The target is the S1-like domain of translation initiation factor 1A from Aeropyrum pernix.

Target sequence: GEMPLPSEDEGTMLCIVQRVVGAGFLEVLCTDGEVYMARIPGKMRRRVWMREGDVVLFLPWGTADKKGEVVYRYL

Starting antibody Fv, numbered sequentially along each chain: VH: QVQLVQSGAEVKKPGSSVKVSCKASGYTYSSLAISWVRQAPGQGLEYLGYILSGLDKINYNDKFKGRVTITADKSTSTAYMELSSLRSEDTAVYYCARLVYSGGTWGISVWGQGTMVTVSS VL: DVVMTQSPLSLPVTLGQPASISCRSSQSLLDSNGNNLLYWFQQRPGQSPRRLIYKGSKRSSGVPDRFSGSGSGTDFTLKISRVEAEDVGVYYCMQSLQLPWTFGQGTKLEIK

This is the structural model for those sequences.
Amino acid sequence: GEMPLPSEDEGTMLCIVQRVVGAGFLEVLCTDGEVYMARIPGKMRRRVWMREGDVVLFLPWGTADKKGEVVYRYL
Amino acid sequence: QVQLVQSGAEVKKPGSSVKVSCKASGYTYSSLAISWVRQAPGQGLEYLGYILSGLDKINYNDKFKGRVTITADKSTSTAYMELSSLRSEDTAVYYCARLVYSGGTWGISVWGQGTMVTVSS
Amino acid sequence: DVVMTQSPLSLPVTLGQPASISCRSSQSLLDSNGNNLLYWFQQRPGQSPRRLIYKGSKRSSGVPDRFSGSGSGTDFTLKISRVEAEDVGVYYCMQSLQLPWTFGQGTKLEIK
């Protein structure tokens, strides 16, 4: 299938996993130069193993704690 | 691509209410961020409010104090705007628009097709 | 409320010529991160608005490069380097620094 790309219309950006935090969260460094706490959706957690250095597509939630969700994991 | 598809046109009598729906098709994210804007015939754009359903945050333009109610159903990726105590001056096209967070701020990215609401006796 | 003032309100333009639309805000739109919280939307006849420019100067994906946004603080400009027939419509600026979000009155661009 076709890989999704980052889109400012959707609010998504590319990020690199810095570490696996636990409880379904990753610490990610994104193309805006900021570090975020990225939640792995439950369906994705069952299918995909995340590790340091992986590239993900990320959607920030706009919270002060800088959280958001992983949308896609690139191979 | 994300699309916002709104419910169909409505004709209402003064004093009644209208509820417009806005479904986000394409991607299903855990958070739904939607703003509402209206445009009276031949006139400019006017902000009504927004909902950030993932944050349980809602904002209303005080101009519409108490008459606008914005809700969301995350399971169907649908936002709703209800305007009560309708008057003829509420005749307008009502738009929903997707909000995105970038660089520390929220902004409008994609607009729905609009819903014409006509209020006449 | 932040007042957004556009000029001109009516802009007849000859095909192929440049166009310039001004938007002024009653207060600075520069946030603490250095972003200008100013947007430009295009509304073609009978259509919903479409975002052209965000954060004062950034072009949305799919918007032709003949559109450019400039300015900072309280004074912003949308420029079209060469107007085409498809550019007919009404152009709105919007500020997102303070709630309620507010729009300019609109500038109607027409081909003369």
């Amino acid at each position: 299938g076709e890989m999704p790309l980052p889109s400012e219309d959707e609010g998504t950006m590319l990020c690199i996993v810095q570490r696996v935090v636990g409880a379904g969260f990753l610490e990610v460094l994104c193309t805006d130069g900021e570090v975020y706490m990225a939640r792995i959706p439950g369906k994705m957690r069952r299918r995909v193993w995340m590790r340091e250095g992986d590239v993900v597509l990320f959607l920030p939630w706009g919270t002060a704690d800088k959280k958001g969700e992983v949308v896609y994991r690139y191979l | 691509q994300v699309q916002l598809v709104q419910s169909g046109a409505e004709v209402k009598k003064p004093g009644s209410s209208v509820k417009v729906s806005c479904k986000a098709s394409g991607y299903t994210y855990s958070s739904l961020a939607i703003s509402w804007v209206r445009q009276a015939p031949g006139q400019g754009l006017e902000y009504l409010g927004y909902i950030l359903s993932g944050l349980d945050k809602i904002n209303y333009n005080d101009k519409f104090k108490g008459r606008v109610t914005i809700t969301a159903d995350k399971s169907t990726s649908t936002a709703y705007m209800e305007l009560s105590s309708l008057r003829s001056e509420d005749t307008a096209v009502y738009y929903c628009a997707r909000l995105v967070y970038s660089g520390g701020t929220w902004g409008i990215s994609v607009w729905g097709q609009g819903t014409m609401v006509t209020v006449s006796s | 409320d932040v007042v957004m003032t556009q000029s001109p309100l009516s802009l007849p333009v000859t095909l192929g010529q440049p166009a310039s639309i001004s938007c002024r805000s009653s207060q600075s739109l520069l946030d603490s991160n250095g972003n200008n919280l100013l947007y430009w939307f295009q509304q073609r006849p009978g259509q919903s608005p479409r975002r052209l420019i965000y954060k004062g100067s950034k072009r949305s994906s799919g918007v032709p490069d003949r559109f450019s946004g400039s300015g900072s603080g309280t004074d912003f400009t949308l420029k079209i380097s060469r107007v085409e027939a498809e550019d007919v419509g009404v152009y709105y600026c919007m500020q997102s620094l303070q709630l309620p979000w507010t729009f300019g009155q609109g500038t109607k661009l027409e081909i003369k």

All structures and outcomes here are computed predictions, not measurements.

## Variant 1

The predicted outcome of W to V at heavy position 106 is essentially no change in binding. In CDR-H3, tryptophan rests against target W61, whereas valine meets neighbouring G62 and heavy L55 picks up target W61. The large ring appears dispensable, but the starting design remains the parent.

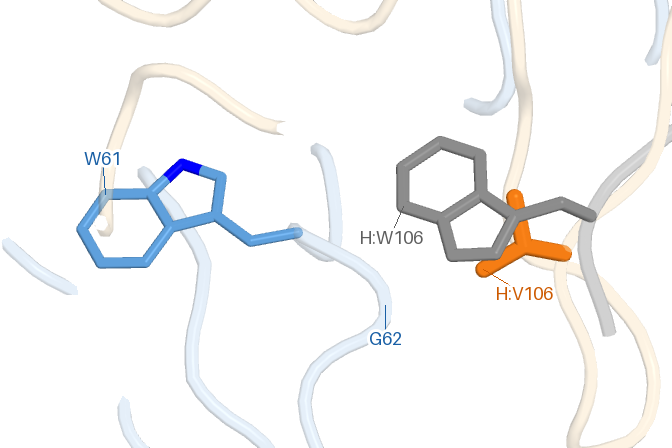
W to V at heavy 106, with the old side chain gray, the new one orange, and target W61 and G62 blue. Here and below, any dashes link polar atoms that lie close in one sampled model; the text follows the consensus of the predictions, so the two can differ.

## Variant 2

Y to F at heavy position 29, S to T at 31 and Y to F at 101 leave predicted binding comparable to the parent's. Without its hydroxyl, heavy F29 in CDR-H1 loses the hydrogen bond to target E10, and it keeps target L59 but not V71. The other substitutions preserve their contacts, and a new hydrogen bond from heavy S30 to target W61 may compensate.

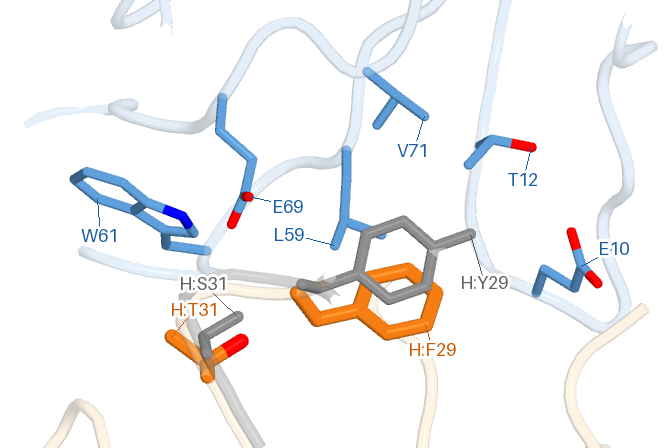
Y to F at heavy 29 and S to T at 31, near target E10, L59, W61 and V71.

## Variant 3

Relative to the parent, W to H at heavy position 106 makes the modelled interaction neither stronger nor weaker. Histidine trades packing against target W61 for a hydrogen bond to its backbone and contact with G62, apparently an even exchange.

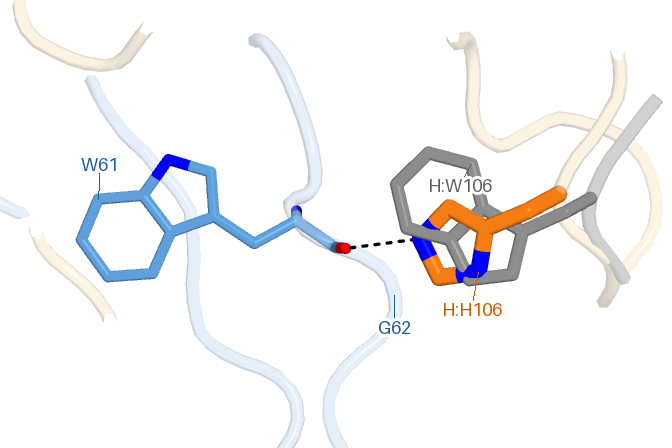
W to H at heavy 106, beside target W61 and G62.

## Variant 4

The outcome of Y to K at heavy position 29, V to Y at 100 and W to N at 106 is a large predicted loss. The parent's residues touch target E10, G11, L59, W61 and V71. The variant cannot be placed reliably, so its contacts offer no explanation.

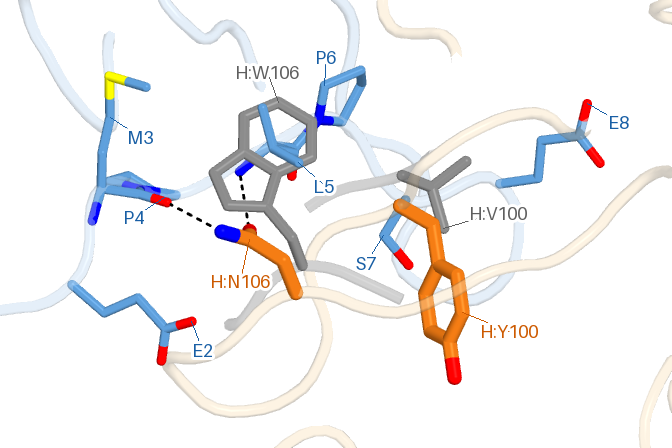
V to Y at heavy 100 and W to N at 106, with the parent overlaid on the new pose near target E2 through E8.

## Variant 5

Y to A at heavy position 29, L to A at 55 and V to E at 110 have little net effect on predicted binding. Heavy A29 leaves target E10, L59 and V71 for E69, and heavy E110 brings a like charge near target E10. The binder shifts, and new salt bridges, heavy R98 to target E10 and light K55 to target E8, may offset these costs.

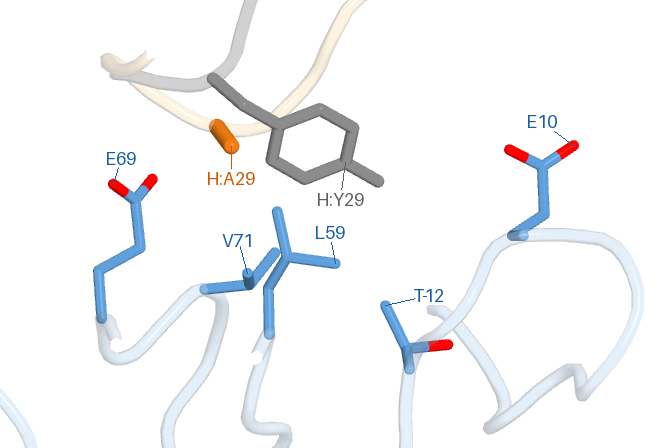
Y to A at heavy 29, among target E10, L59, E69 and V71.

## Variant 6

S to M at heavy position 31, V to S at 100 and V to L at 110 leave the modelled interaction about as strong as the parent's. Heavy M31 and L110 retain contact with target W61 and D9 respectively. Heavy S100 exchanges packing against target E10 and G11 for a hydrogen bond to the E8 backbone, suggesting some latitude here.

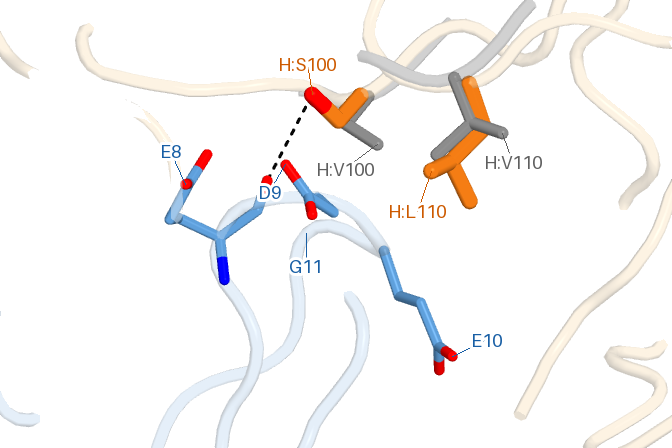
V to S at heavy 100 and V to L at 110, along target E8 through G11.

## Variant 7

The outcome of T to I at heavy position 28, S to T at 53 and L to I at 55 is a large predicted improvement, and this becomes the parent. Heavy I28 reaches target P4 and V71, where threonine had no lasting contact. In CDR-H2, position 53 still has no stable partner and 55 still touches target T63.

Salt bridges also form from heavy R98 to target E10 and light K58 to target E8. These and the added hydrophobic packing plausibly help, though no substitution is tested alone.

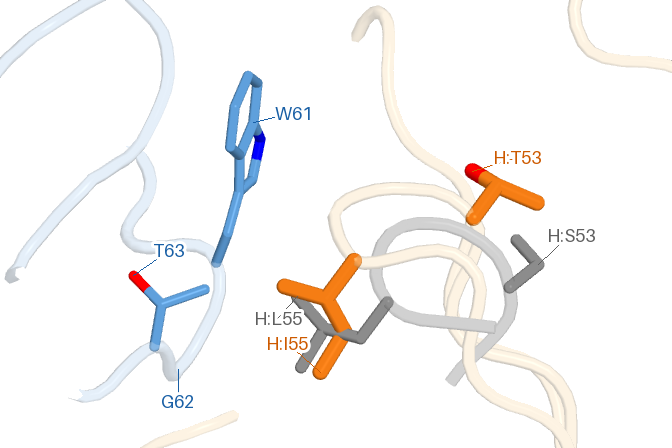
L to I at heavy 55 and S to T at 53, near target W61, G62 and T63.

## Variant 8

Y to T at heavy position 29 sharply reduces predicted binding. Tyrosine hydrogen-bonds to target E10 and covers T12, L59 and V71. Threonine keeps only L59 of these and bonds to target E69, while heavy I28 slips off target P4 and V71. Since phenylalanine and alanine are tolerated in earlier combinations, the cost may depend on this parent's packing around heavy I28.

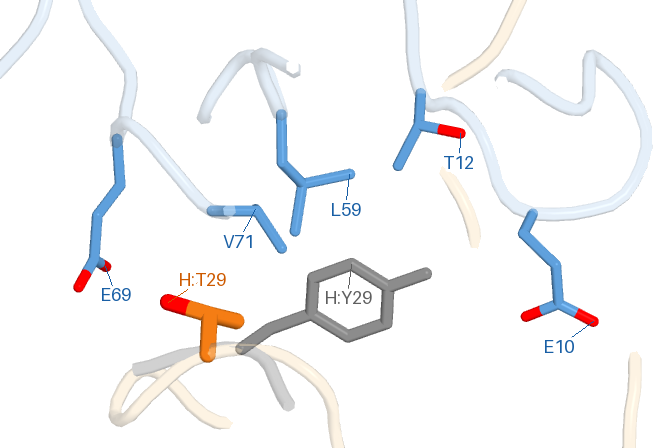
Y to T at heavy 29, among target E10, T12, L59, E69 and V71.

## Variant 9

G to Q at heavy position 107 makes the modelled interaction slightly stronger and is carried forward. Neither residue contacts the target consistently, so the effect may be indirect, perhaps through a less flexible CDR-H3.

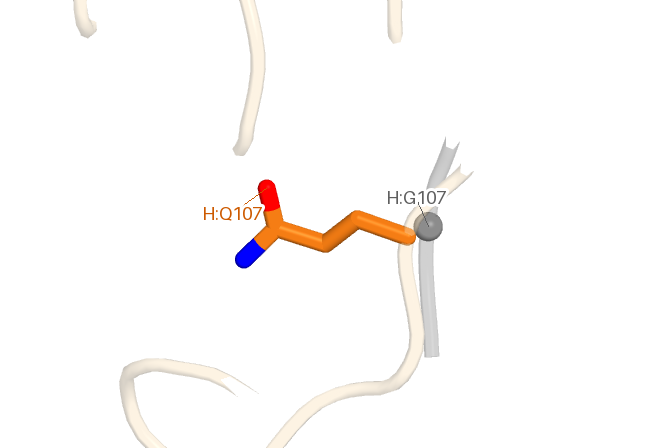
G to Q at heavy 107, with no target residue close enough to draw.

## Variant 10

The outcome of Y to L at heavy position 101, S to E at 102 and W to V at 106 is a large predicted loss. Heavy L101 keeps target P60 and G62 and adds T63, but heavy V106 lets go of target W61 and G62. Heavy E102 replaces a hydrogen bond to the backbone of target E8 with a negative charge beside that glutamate. Repulsion is a likely contributor, though it is not isolated.

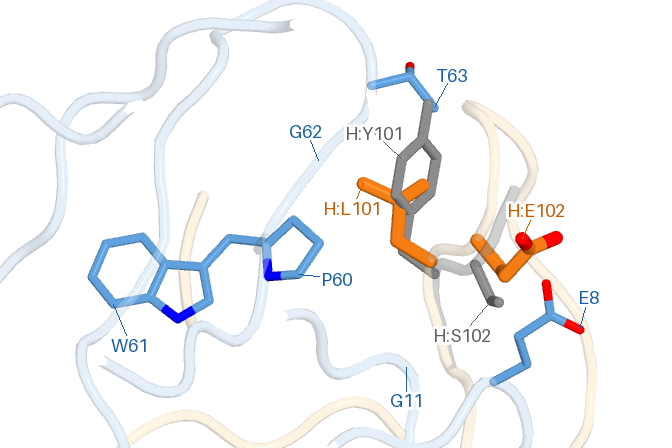
Y to L at heavy 101 and S to E at 102, near target E8, P60, G62 and T63.

## Variant 11

S to K at heavy position 30, R to K at heavy 98 and S to R at light 60 reduce predicted binding. Heavy K30 lacks serine's side-chain hydrogen bond to target E69, and heavy K98, despite its charge, loses the salt bridge to target E10. Light R60 gains bridges to target E8 and D9, but light R51 loses its own to D9. Placement of charge seems to matter more than amount.

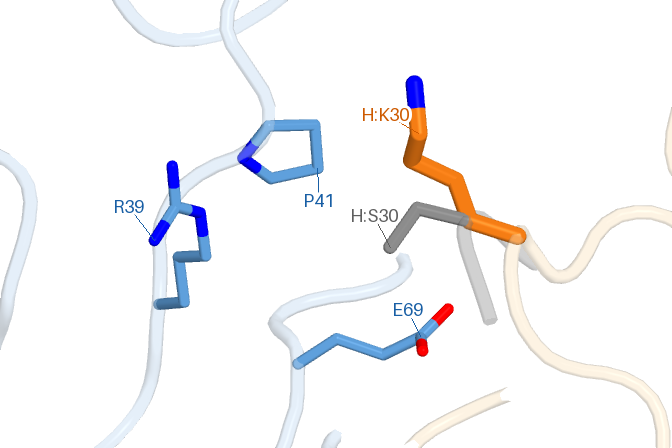
S to K at heavy 30, near target R39, P41 and E69.

## Variant 12

S to H at heavy position 30, S to K at heavy 102 and Y to H at light 54 make the modelled interaction weaker. Heavy H30 holds target E69 only through a backbone hydrogen bond. The other substitutions each give up hydrogen bonding to target E8, and the lysine forms no salt bridge in return. These lost polar contacts may together explain the decline.

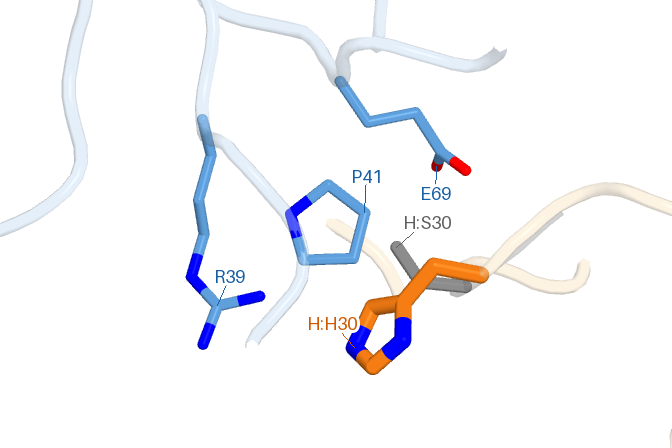
S to H at heavy 30, near target R39, P41 and E69.

## Variant 13

The outcome of S to N at heavy position 31 is a predicted loss. Asparagine still bonds to target E69 and lies against W61, but serine's hydrogen bond to W61 disappears. The small hydroxyl seems to fit this parent better, although threonine and methionine are tolerated in earlier combinations.

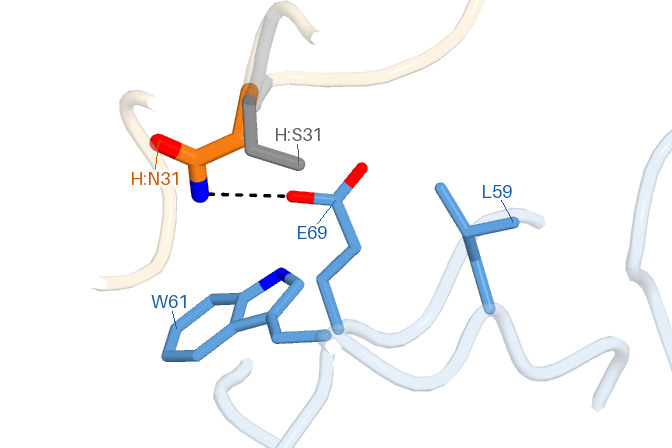
S to N at heavy 31, beside target L59, W61 and E69.

## Variant 14

S to K at heavy position 30, R to N at 98 and S to K at 109 greatly reduce predicted binding. The binder moves, heavy K30 leaves target E69, and heavy N98 cannot form a salt bridge to target E10. Heavy I28 and Y29 lose target V71 and L59 respectively. New bridges from heavy K109 to target E8 and D9 apparently fail to make up the difference.

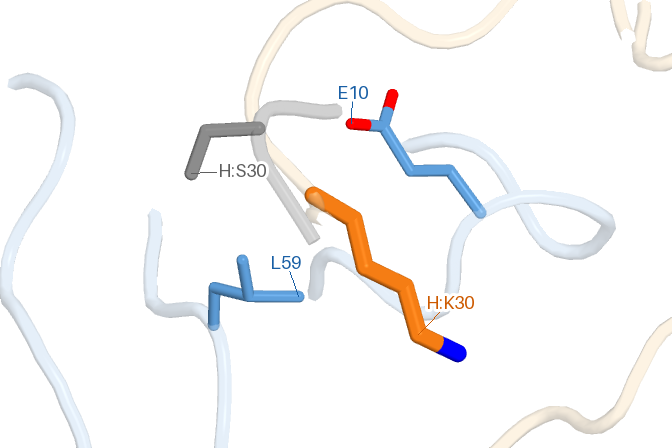
S to K at heavy 30, with the parent overlaid on the new pose near target E10 and L59.

## Variant 15

Y to S at heavy position 101 makes the modelled interaction slightly stronger and joins the parent. Serine keeps contact with target P60 and hydrogen-bonds to the backbone of G62, which tyrosine only leaned against. A small polar group may suit the accessible backbone of a glycine. Heavy I55 also moves to target D65, and heavy W106 trades target W61 for T63.

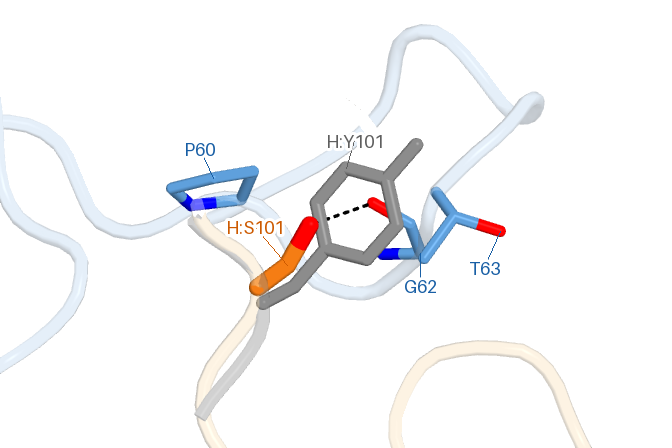
Y to S at heavy 101, beside target P60, G62 and T63.

## Variant 16

The outcome of I to L at heavy position 55, S to Y at 101 and Q to G at 107 is a predicted loss. All restore starting residues. Heavy L55 leaves target D65 for W61 and T63, and heavy Y101 lacks the hydrogen bond to target G62. The decline is consistent with undoing the small gains at heavy 101 and 107.

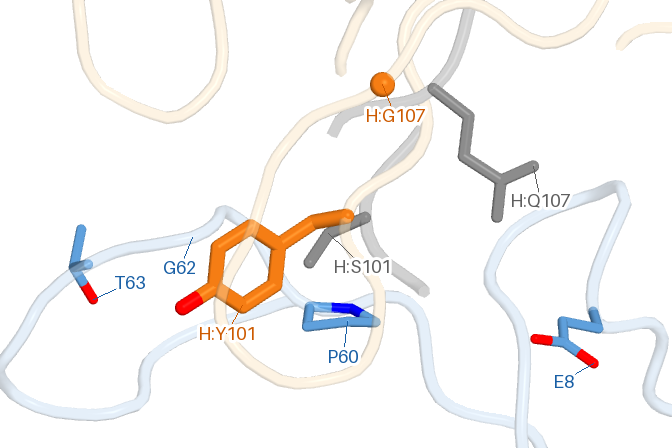
S to Y at heavy 101 and Q to G at 107, with target E8, P60, G62 and T63.

## Variant 17

Y to L at heavy position 29, R to Y at heavy 98 and S to R at light 61 sharply reduce predicted binding. The heavy substitutions remove the groups that bond to target E10, a plausible cause, but the modelled placement is too uncertain to read new contacts.

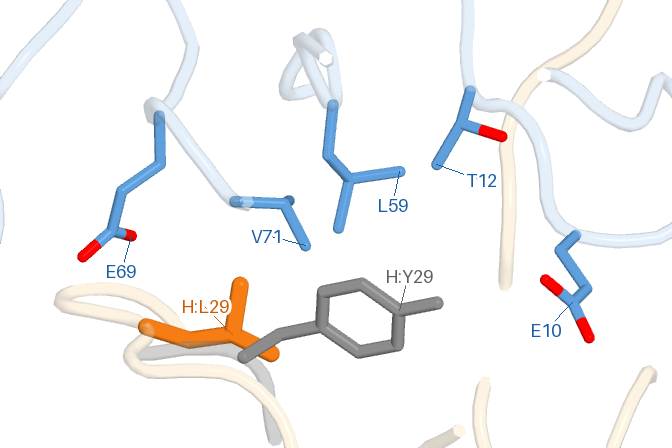
Y to L at heavy 29, with target E10, T12, L59 and V71.

## What the predictions favor

Variant 15 is the best design, with much better predicted binding than the start and a moderately confident interface. It carries heavy I28, T53, I55, S101 and Q107.

Final sequence: VH: QVQLVQSGAEVKKPGSSVKVSCKASGYIYSSLAISWVRQAPGQGLEYLGYILTGIDKINYNDKFKGRVTITADKSTSTAYMELSSLRSEDTAVYYCARLVSSGGTWQISVWGQGTMVTVSS VL: DVVMTQSPLSLPVTLGQPASISCRSSQSLLDSNGNNLLYWFQQRPGQSPRRLIYKGSKRSSGVPDRFSGSGSGTDFTLKISRVEAEDVGVYYCMQSLQLPWTFGQGTKLEIK

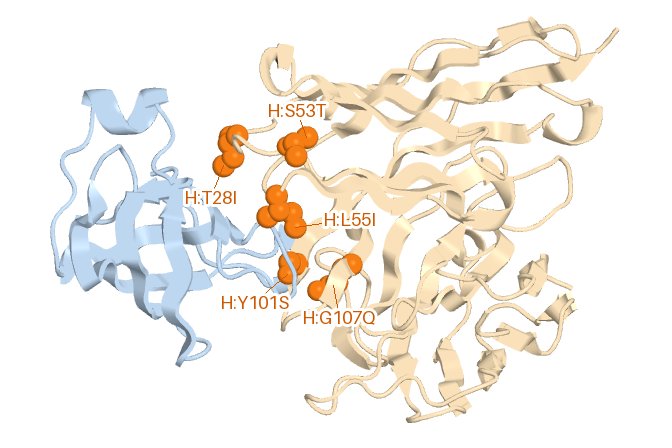
The final complex, with the target pale blue, the binder pale orange and side chains that differ from the start as orange spheres.

In CDR-H1, the predictions favor hydrophobic I28 and aromatic Y29 over the target's L59 and V71 patch, with the tyrosine also bonding to target E10. Small hydroxyl side chains at heavy 30 and 31 suit target E69 and W61.

The target's acidic stretch favors well-placed arginines and hydrogen-bond donors: heavy R98 for target E10, light R51 for target D9, and heavy S102 and light Y54 for target E8. Near target P60 and G62, serine at heavy 101 is slightly preferred, as is glutamine at heavy 107 without direct contact. Heavy 106 accepts smaller residues, at least in the starting design.

The predictions disfavor threonine at heavy 29 and asparagine at 31. Combined substitutions also caution against bulky residues at heavy 30, an acid at heavy 102, replacing heavy R98, and adding positive charge at the expense of existing hydrogen bonds and salt bridges.